# Fitting a minibinder to a polar site on 2-aminomuconate deaminase

A surface rich in charged side chains is already well served by water, and a binder must make up for the solvation it strips away. This site on 2-aminomuconate deaminase poses that problem, with acidic loops lying beside a helix that mixes small and polar residues. The structures and binding effects described here are inferred by computation, not observed in experiments.

Target sequence: MAINTDKAAKPVGKYVHAKEAGDLVFLSGVGPRHPETDEIPAGIEDQTHAVFSNVKAILEAANLSMSNVVDIMVFLTNMKDDFSRFNQIYAEYLDGFEVTRTTIEVGSLPTPISVEFKVVAQK

Starting binder, 93 residues: MSEAEIYAEILKEIGRAAPREALREIIEIGREIIRRGEASKDGEVDLAYFFYWMRKAVESGDAELFIKVARHMFRMGNPEMQRVALEELEKLA

The two are predicted to dock like this:
């Protein structure tokens, strides 16, 4: 089942916010764009908050919450400058949850952003 | 201060700083969202994120930015948060 919501940043291409496959729910890559303003916050702190806000909105549209998240792949465009502050904020959102993670640096992402998540959740 | 109280204070500050016409639109948007039942179930909101966008709207003075930020914020609240925030905004009108 495909899941979309207007409470999260709009897709920039031909994809849905999330899709169910059995008990798993796969989110498309989630960036920090605001769903109403279409703006990207200036720094890694505010972008990380924005990504989590979009993730929570998509999960809610699937009748899930952060407690259903099983894995997060994190893409950063500037690991050296941003990882420490990103990681502090990430830990606050994931406090009390057991979630696997991979964090990698990429050369670029489709929009001029510092961070993007790929999330898998389970019902 | 509870999360619901902080949520309402952020929306109230948005309303205080907004141009008068934008404040009227924000109130109407809040009423519409409540009437349609467009609430978050648990109201788990990220107040730091809302503070950021409130600050951006205030700094800009842009009526449209005030409206967009307020609309998104209303839709992320649970029914109690929405109701309290709308009551506070209506006092400003």
């Amino acid at each position: 089942m495909a899941i979309n919501t207007d409470k999260a940043a709009k897709p920039v291409g031909k994809y849905v916010h999330a899709k169910e496959a059995g008990d798993l729910v796969f989110l498309s890559g989630v960036g920090p764009r605001h769903p109403e303003t279409d703006e990207i916050p200036a720094g890694i702190e505010d972008q990380t908050h924005a990504v989590f806000s979009n993730v929570k909105a998509i999960l809610e549209a699937a009748n899930l919450s952060m407690s259903n998240v099983v894995d997060i792949m994190v893409f950063l465009t500037n690991m050296k400058d941003d990882f420490s502050r990103f990681n502090q904020i990430y830990a606050e959102y994931l406090d009390g949850f057991e979630v696997t993670r991979t964090t990698i640096e990429v050369g670029s992402l489709p929009t001029p952003i510092s961070v993007e998540f790929k999330v898998v959740a389970q019902k | 201060m509870s999360e619901a109280e902080i949520y309402a204070e952020i929306l109230k500050e948005i309303g205080r700083a907004a141009p008068r016409e934008a404040l009227r639109e924000i109130i109407e948007i809040g009423r519409e969202i409540i009437r349609r039942g467009e609430a978050s179930k648990d109201g788990e909101v990220d107040l730091a994120y809302f503070f950021y966008w409130m600050r951006k709207a205030v700094e800009s003075g842009d009526a449209e930015l005030f409206i967009k930020v307020a609309r998104h914020m209303f839709r992320m609240g649970n029914p109690e948060m929405q109701r309290v925030a709308l009551e506070e905004l209506e006092k400003l009108a």

In the starting model, a binder loop carrying S40, K41 and D46 forms hydrogen bonds to the target. Binder helix 3 presents A48, Y49, Y52 and W53, while helix 4 meets the target's loops with L65, K68, R71, H72 and R75. Each variant is made from the best design so far, the incumbent, and its swaps are carried forward only if it is predicted to bind better.

## The binding loop and helix 3

Variant 1 swaps D to N at position 46 and M to R at position 54. In the binder's loop, D46 hydrogen-bonds to and rests against target H49 and Y93, whereas M54 in helix 3 has no steady partner on the target. The predicted effect is that binding gets neither stronger nor weaker, so the starting design stays. N46 keeps the contacts with target Y93 but loses H49, and R54 gains none. The negative charge at position 46 appears dispensable.

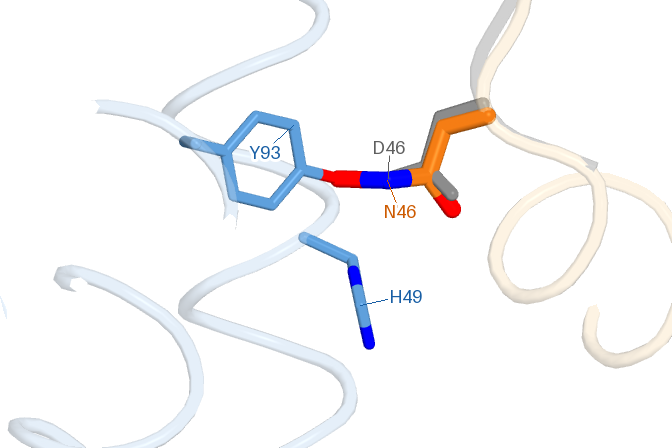
D to N at position 46, with the old side chain gray, the new one orange, and target H49 and Y93 blue. These views use one predicted model apiece and draw its polar contacts as dashes; the text goes by what most predictions agree on, which may be fewer bonds.

Variant 2 swaps E to Y at position 38 and Y to R at position 52. Loop residue E38 grazes target K7, while Y52 lies against target P41 and D46 and hydrogen-bonds to the backbone of target A42. Set against the incumbent, its computed binding is far inferior. No reliable pose emerges. Arginine might seem suited to a nearby aspartate, but it may be a poor substitute for a ring lying on proline. The swap at position 38 could also contribute.

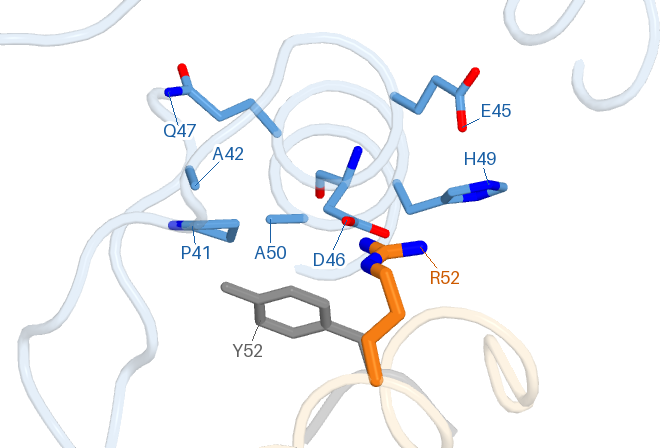
Y to R at position 52, with target residues including P41, A42 and D46.

Variant 3 changes the loop, with S to K at position 40 and D to R at position 46. S40 hydrogen-bonds to target E60, and D46 to target H49 and Y93. The binder is predicted to underperform the incumbent by a wide margin and cannot be placed with confidence. Long, basic side chains may overshoot hydrogen bonds that short ones make comfortably.

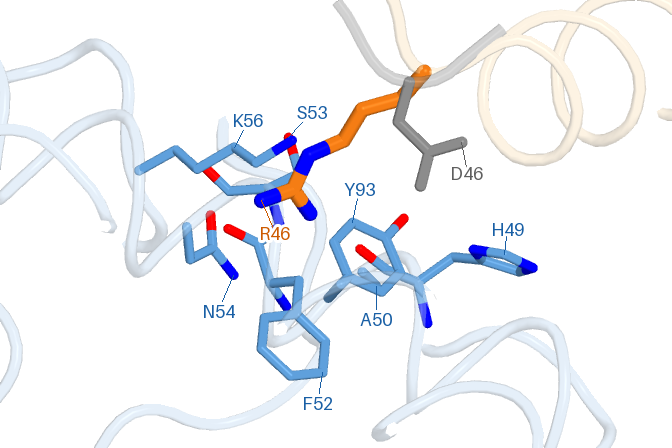
D to R at position 46, with target residues including H49, K56 and Y93.

## Behind the contact face

Variant 4 swaps F to N at position 50, in helix 3, and P to A at position 79, in helix 5. Neither old residue touches the target consistently. The expected effect is that binding gets stronger, and this variant becomes the incumbent. The new residues make no steady contact either, while binder R71 stops packing against target E36 and binder H72 loses its hydrogen bond to target H34. The contacts do not explain the gain. Alanine generally suits a helix better than proline, so an effect on the binder's fold is possible, but neither swap is tested alone.

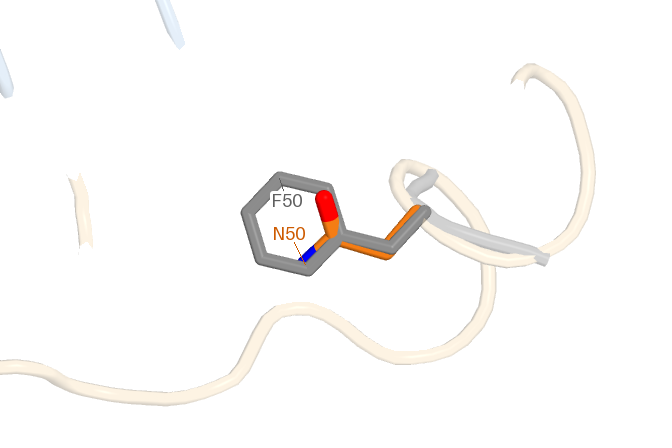
F to N at binder position 50, with no target residue near enough to draw.

Variant 5 swaps M to R at position 54 and F to A at position 66, in helix 4. Both old residues lack a lasting target contact. Its modelled binding is about the same as the incumbent's, and it is set aside. The new residues also lack partners. Elsewhere, binder K56 gains a salt bridge to target E39, binder R71 and H72 settle against target E36, and binder W53 leaves target P41. Contacts can thus shift without a net predicted benefit.

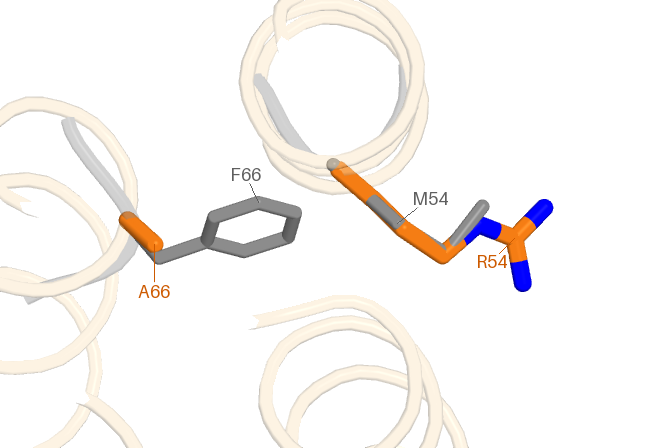
M to R at position 54 and F to A at position 66, with no target residue near enough to draw.

## Where helices 3 and 4 meet the target

Variant 6 swaps A to T at position 48 and K to R at position 68. A48 sits against target H49, and K68 lies along target E36 and T37. The binder is predicted to fall far short of the incumbent, with no dependable pose. Both swaps look modest, but threonine branches close to the backbone and arginine has a broader tip than lysine. Either shape might disturb the fit.

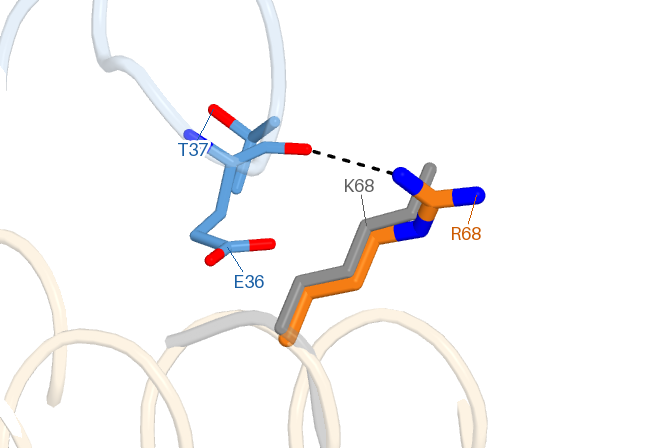
K to R at position 68, with target E36 and T37.

Variant 7 swaps Y to R at position 52, W to L at position 53 and H to Y at position 72. Y52 touches target P41 and D46, W53 covers target H34, E39 and P41, and H72 meets target H34 and P35. The computed effect is that binding gets much weaker, and the binder's placement becomes uncertain. The original rings probably form a surface that matches this target loop. Arginine at position 52 again accompanies a large loss, though again in company.

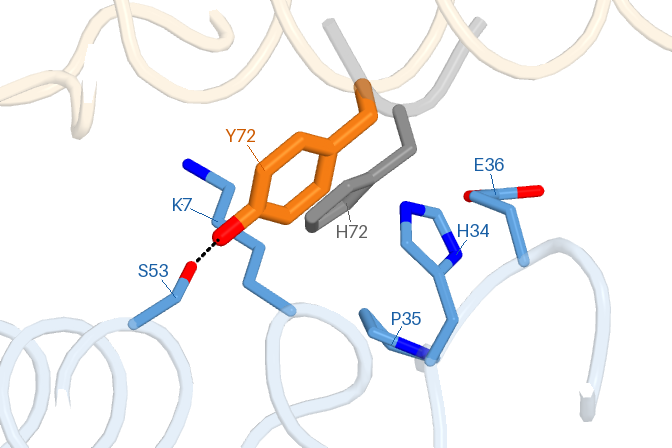
H to Y at position 72, with target residues including H34, P35 and E36.

Variant 8 swaps A to D at position 39, D to T at position 46 and Y to L at position 49. Loop residue A39 brushes target K7, D46 hydrogen-bonds to and leans on target Y93, and Y49 spans target H49, A50 and S53. Beside the incumbent, its predicted binding is far inferior, and no trustworthy complex results. Leucine may cover the target helix less well than a flat ring, although the loop swaps could matter as much.

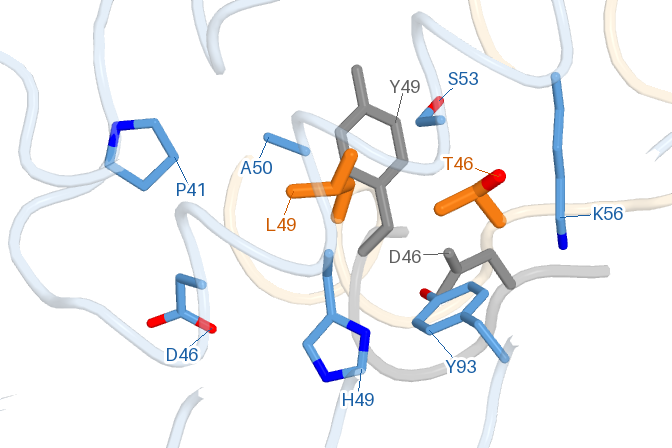
Y to L at position 49 and D to T at position 46, with target residues including H49, A50, S53 and Y93.

## Helix 4 and its neighbors

Variant 9 swaps M to R at position 54 and G to A at position 77, in the loop after helix 4. Neither old residue has a steady target partner. The binder is predicted to outperform the incumbent, and both swaps are kept. The new residues make no lasting contact themselves, but binder M76 now rests on target K7 and A57, and binder R71 packs against target E36 again. Alanine may restrict the loop and help position M76. R54 brings no gain in variants 1 and 5, which fits that reading without excluding a joint effect.

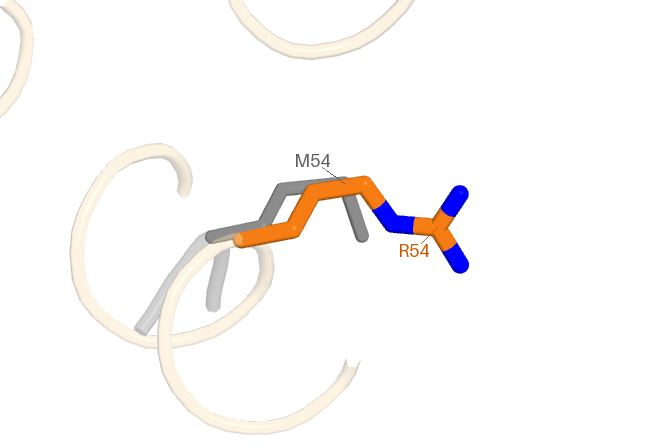
M to R at binder position 54, with no target residue near enough to draw.

Variant 10 swaps Y to M at position 49 and R to P at position 75. Y49 covers target H49, A50 and S53. R75 forms salt bridges with target D6 and E36, and meets target K7 through packing and a backbone hydrogen bond. The expected effect is that binding gets much weaker, and no pose is convincing. Proline removes the charge and may distort helix 4, while methionine gives up an aromatic face.

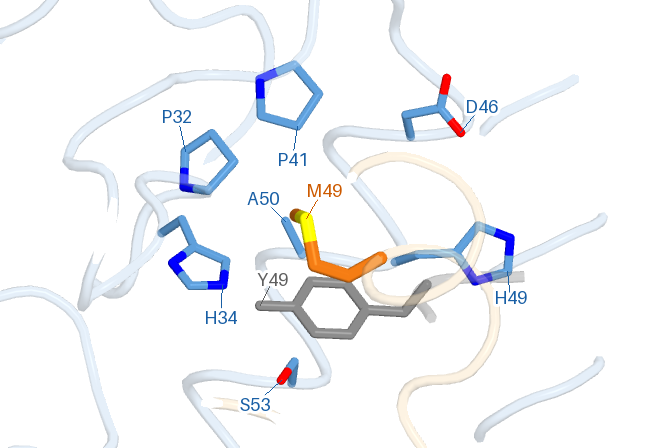
Y to M at position 49, with target residues including H49, A50 and S53.

Variant 11 swaps K to E at position 68 and R to M at position 75. K68 touches target E36 and T37, and R75 engages target D6, K7 and E36. Compared with the incumbent, its computed binding is far inferior. The binder finds no reliable placement. A plausible cause is electrostatic, since the swaps remove positive charge and add a carboxylate opposite acidic target loops.

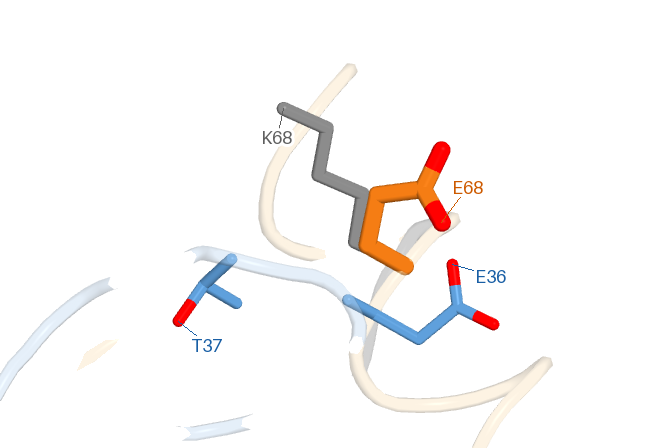
K to E at position 68, with target E36 and T37.

## The loop and the start of helix 4

Variant 12 swaps Y to F at position 7, D to N at position 46 and L to K at position 65. Y7, in helix 1, has no steady target contact. In the incumbent, D46 forms a salt bridge with target K56, and L65 rests on target T37. The binder is predicted to outperform the incumbent and takes its place. F7 has no target partner, N46 hydrogen-bonds to target H49, and K65 forms a salt bridge with target E39, while binder W53 loses contact with target T37. The new charge pair is an attractive explanation, but the gain belongs to the three swaps together.

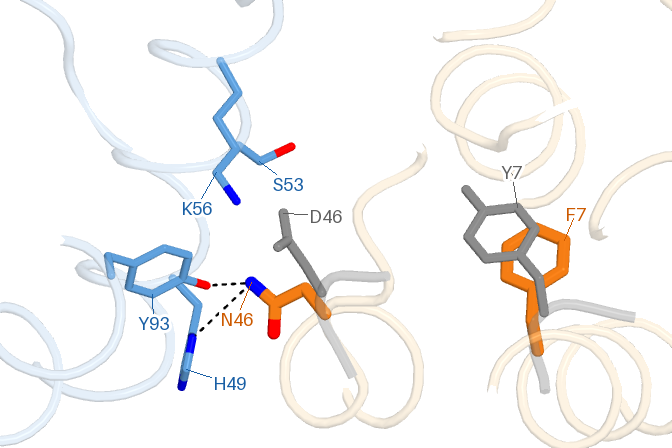
D to N at position 46 and Y to F at position 7, with target H49, S53, K56 and Y93.

Variant 13 swaps D to N at position 42 and K to E at position 65. Loop residue D42 only skims target E60 and S65, whereas K65 pairs with target E39. The modelled effect is that binding gets much weaker. The binder adopts a different pose, with N42 against target S108 and E65 lacking a steady partner. Repulsion between binder E65 and target E39 may disfavor the earlier arrangement, though N42 could play a part.

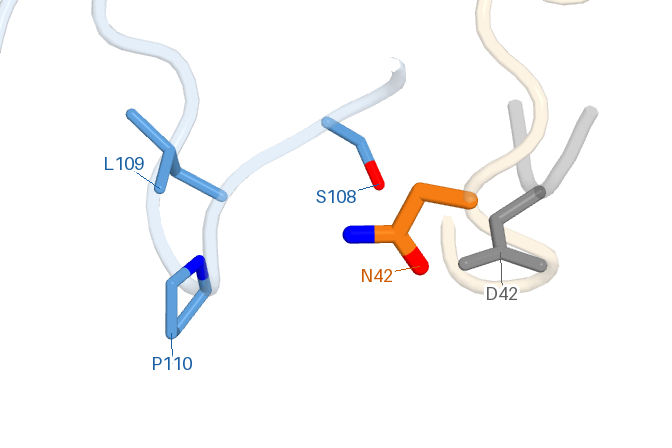
D to N at position 42, with target S108, L109 and P110.

Variant 14 swaps N to D at position 46 and F to M at position 66. N46 hydrogen-bonds to target H49, and F66 has no regular target contact. Its predicted binding is indistinguishable from that of the incumbent, which stays. D46 hydrogen-bonds to target Y93, M66 gains no partner, and binder K65 adds packing against target E39. This suggests that N46 is not the main source of the gain in variant 12.

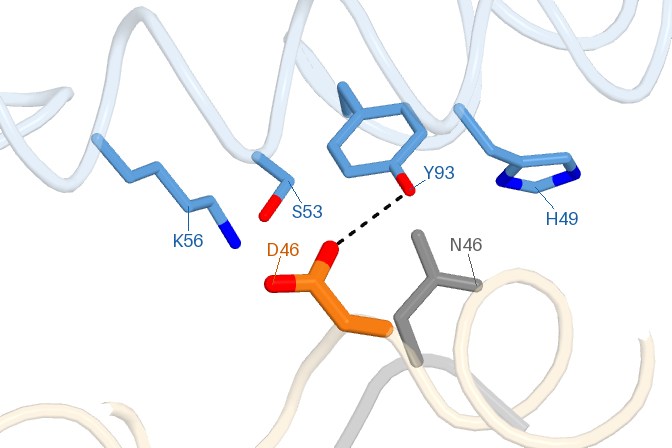
N to D at position 46, with target H49, S53, K56 and Y93.

## Opposite target H49 and E36

Variant 15 swaps A to L at position 48 and R to H at position 71. A48 touches target H49, and R71 forms a salt bridge with target E36. The binder is expected to perform like the incumbent and is not kept. L48 still meets target H49, and H71 hydrogen-bonds to and lies against target E36. Binder H72 adds a backbone hydrogen bond to that glutamate, while binder R75 comes close to the like charge of target K7. The new hydrogen bonds may offset the lost salt bridge.

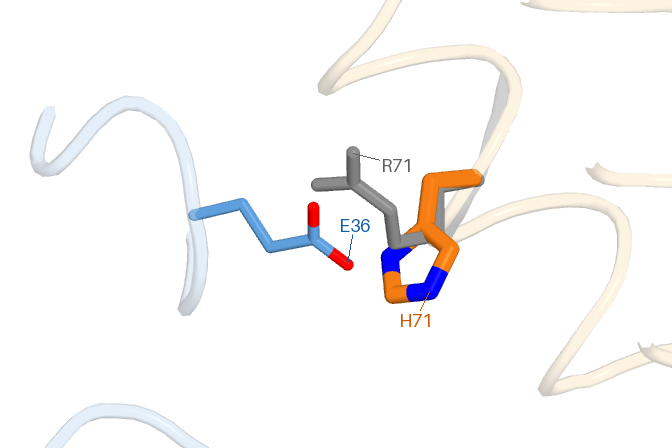
R to H at position 71, with target E36.

Variant 16 swaps A to N at position 48 and R to K at position 71, again replacing the partners of target H49 and E36. The computed effect is that binding gets neither stronger nor weaker, so the incumbent remains. N48 rests on target H49, and K71 packs against target E36 while preserving the salt bridge. Since position 48 accepts leucine and asparagine, size alone is unlikely to explain variant 6, leaving threonine's branching or the arginine at position 68 as candidates.

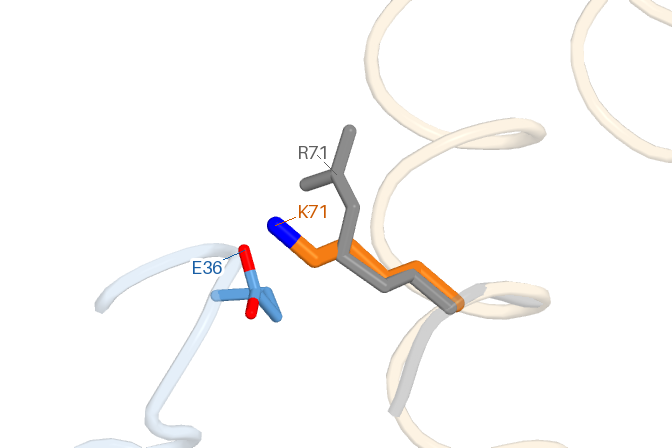
R to K at position 71, with target E36.

## The aromatic patch and the contacts to target E60

Variant 17 swaps S to N at position 40, W to K at position 53 and H to D at position 72. S40 hydrogen-bonds to target E60, W53 covers target H34, E39 and P41, and H72 touches target H34 and P35. Set against the incumbent, its predicted binding is far inferior, with no well-defined pose. As in variant 7, losing W53 and H72 may spoil the packing, and aspartate also brings negative charge toward an acidic loop.

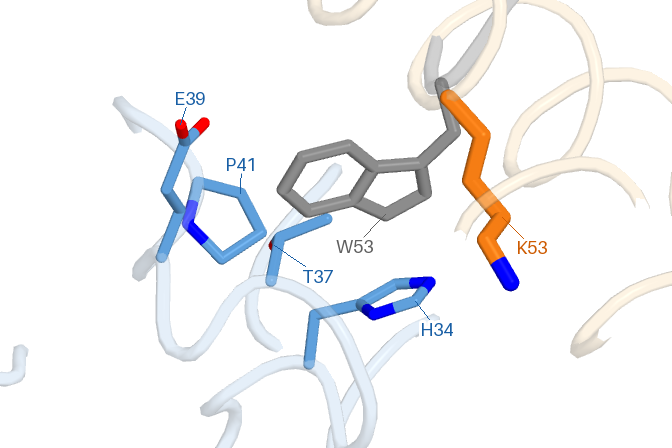
W to K at position 53, with target H34, T37, E39 and P41.

Variant 18 swaps K to M at position 41 and Y to F at position 49. K41 makes a backbone hydrogen bond to target E60, and Y49 lies over target H49, A50 and S53. The binder is predicted to perform like the incumbent, which is retained. M41 preserves the backbone bond, and F49 keeps the ring's contacts while adding target H34. Neither the lysine's charge nor the tyrosine's hydroxyl appears essential.

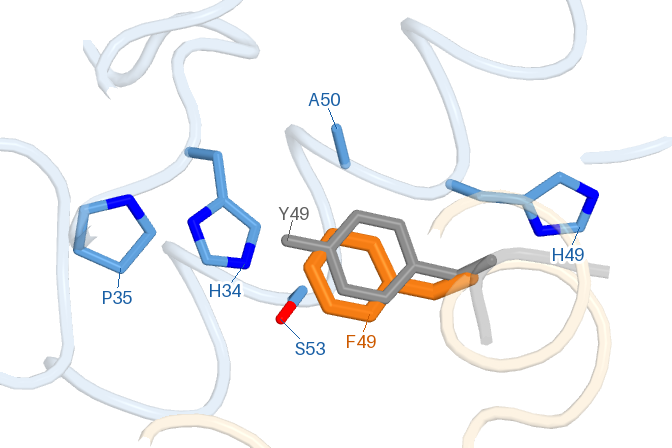
Y to F at position 49, with target H34, P35, H49, A50 and S53.

## The whole interface

The best design is variant 12, which has a confidently modelled interface and is predicted to bind far better than the start. It carries Y to F at position 7, D to N at position 46, F to N at position 50, M to R at position 54, L to K at position 65, G to A at position 77 and P to A at position 79.

Final sequence: MSEAEIFAEILKEIGRAAPREALREIIEIGREIIRRGEASKDGEVNLAYNFYWRRKAVESGDAEKFIKVARHMFRMANAEMQRVALEELEKLA

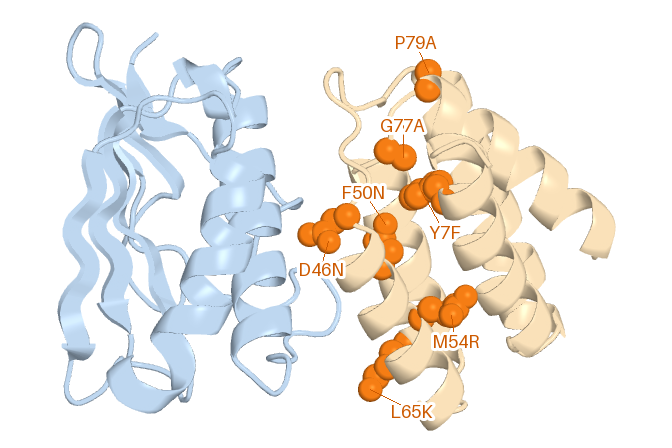
The final complex, with the target pale blue, the binder pale orange and the side chains that differ from the start as orange spheres.

The predictions favor a center made of rings: binder Y49 or F49 over target H49, A50 and S53, with binder Y52, W53 and H72 against the target loop running from H34 to P41. Beside it they favor a basic face on helix 4, with K65 at target E39, K68 along target E36 and T37, and R75 at target D6. Binder position 71 can meet target E36 with R, K or H, and binder M76 adds packing on target K7 and A57.

In the binder's loop, the models favor short hydrogen-bonding residues, S at position 40 and D or N at position 46. Position 41 accepts K or M, and position 48 accepts A, L or N. Positions outside the interface also deserve attention, because some predicted gains come without changing any contact residue.

The predictions argue against replacing the central rings with nonaromatic side chains, putting acids or proline on the contact face of helix 4, or placing long basic residues at positions 40 and 46. Because every variant combines swaps, these preferences are firmer as a pattern than as a verdict on any single residue.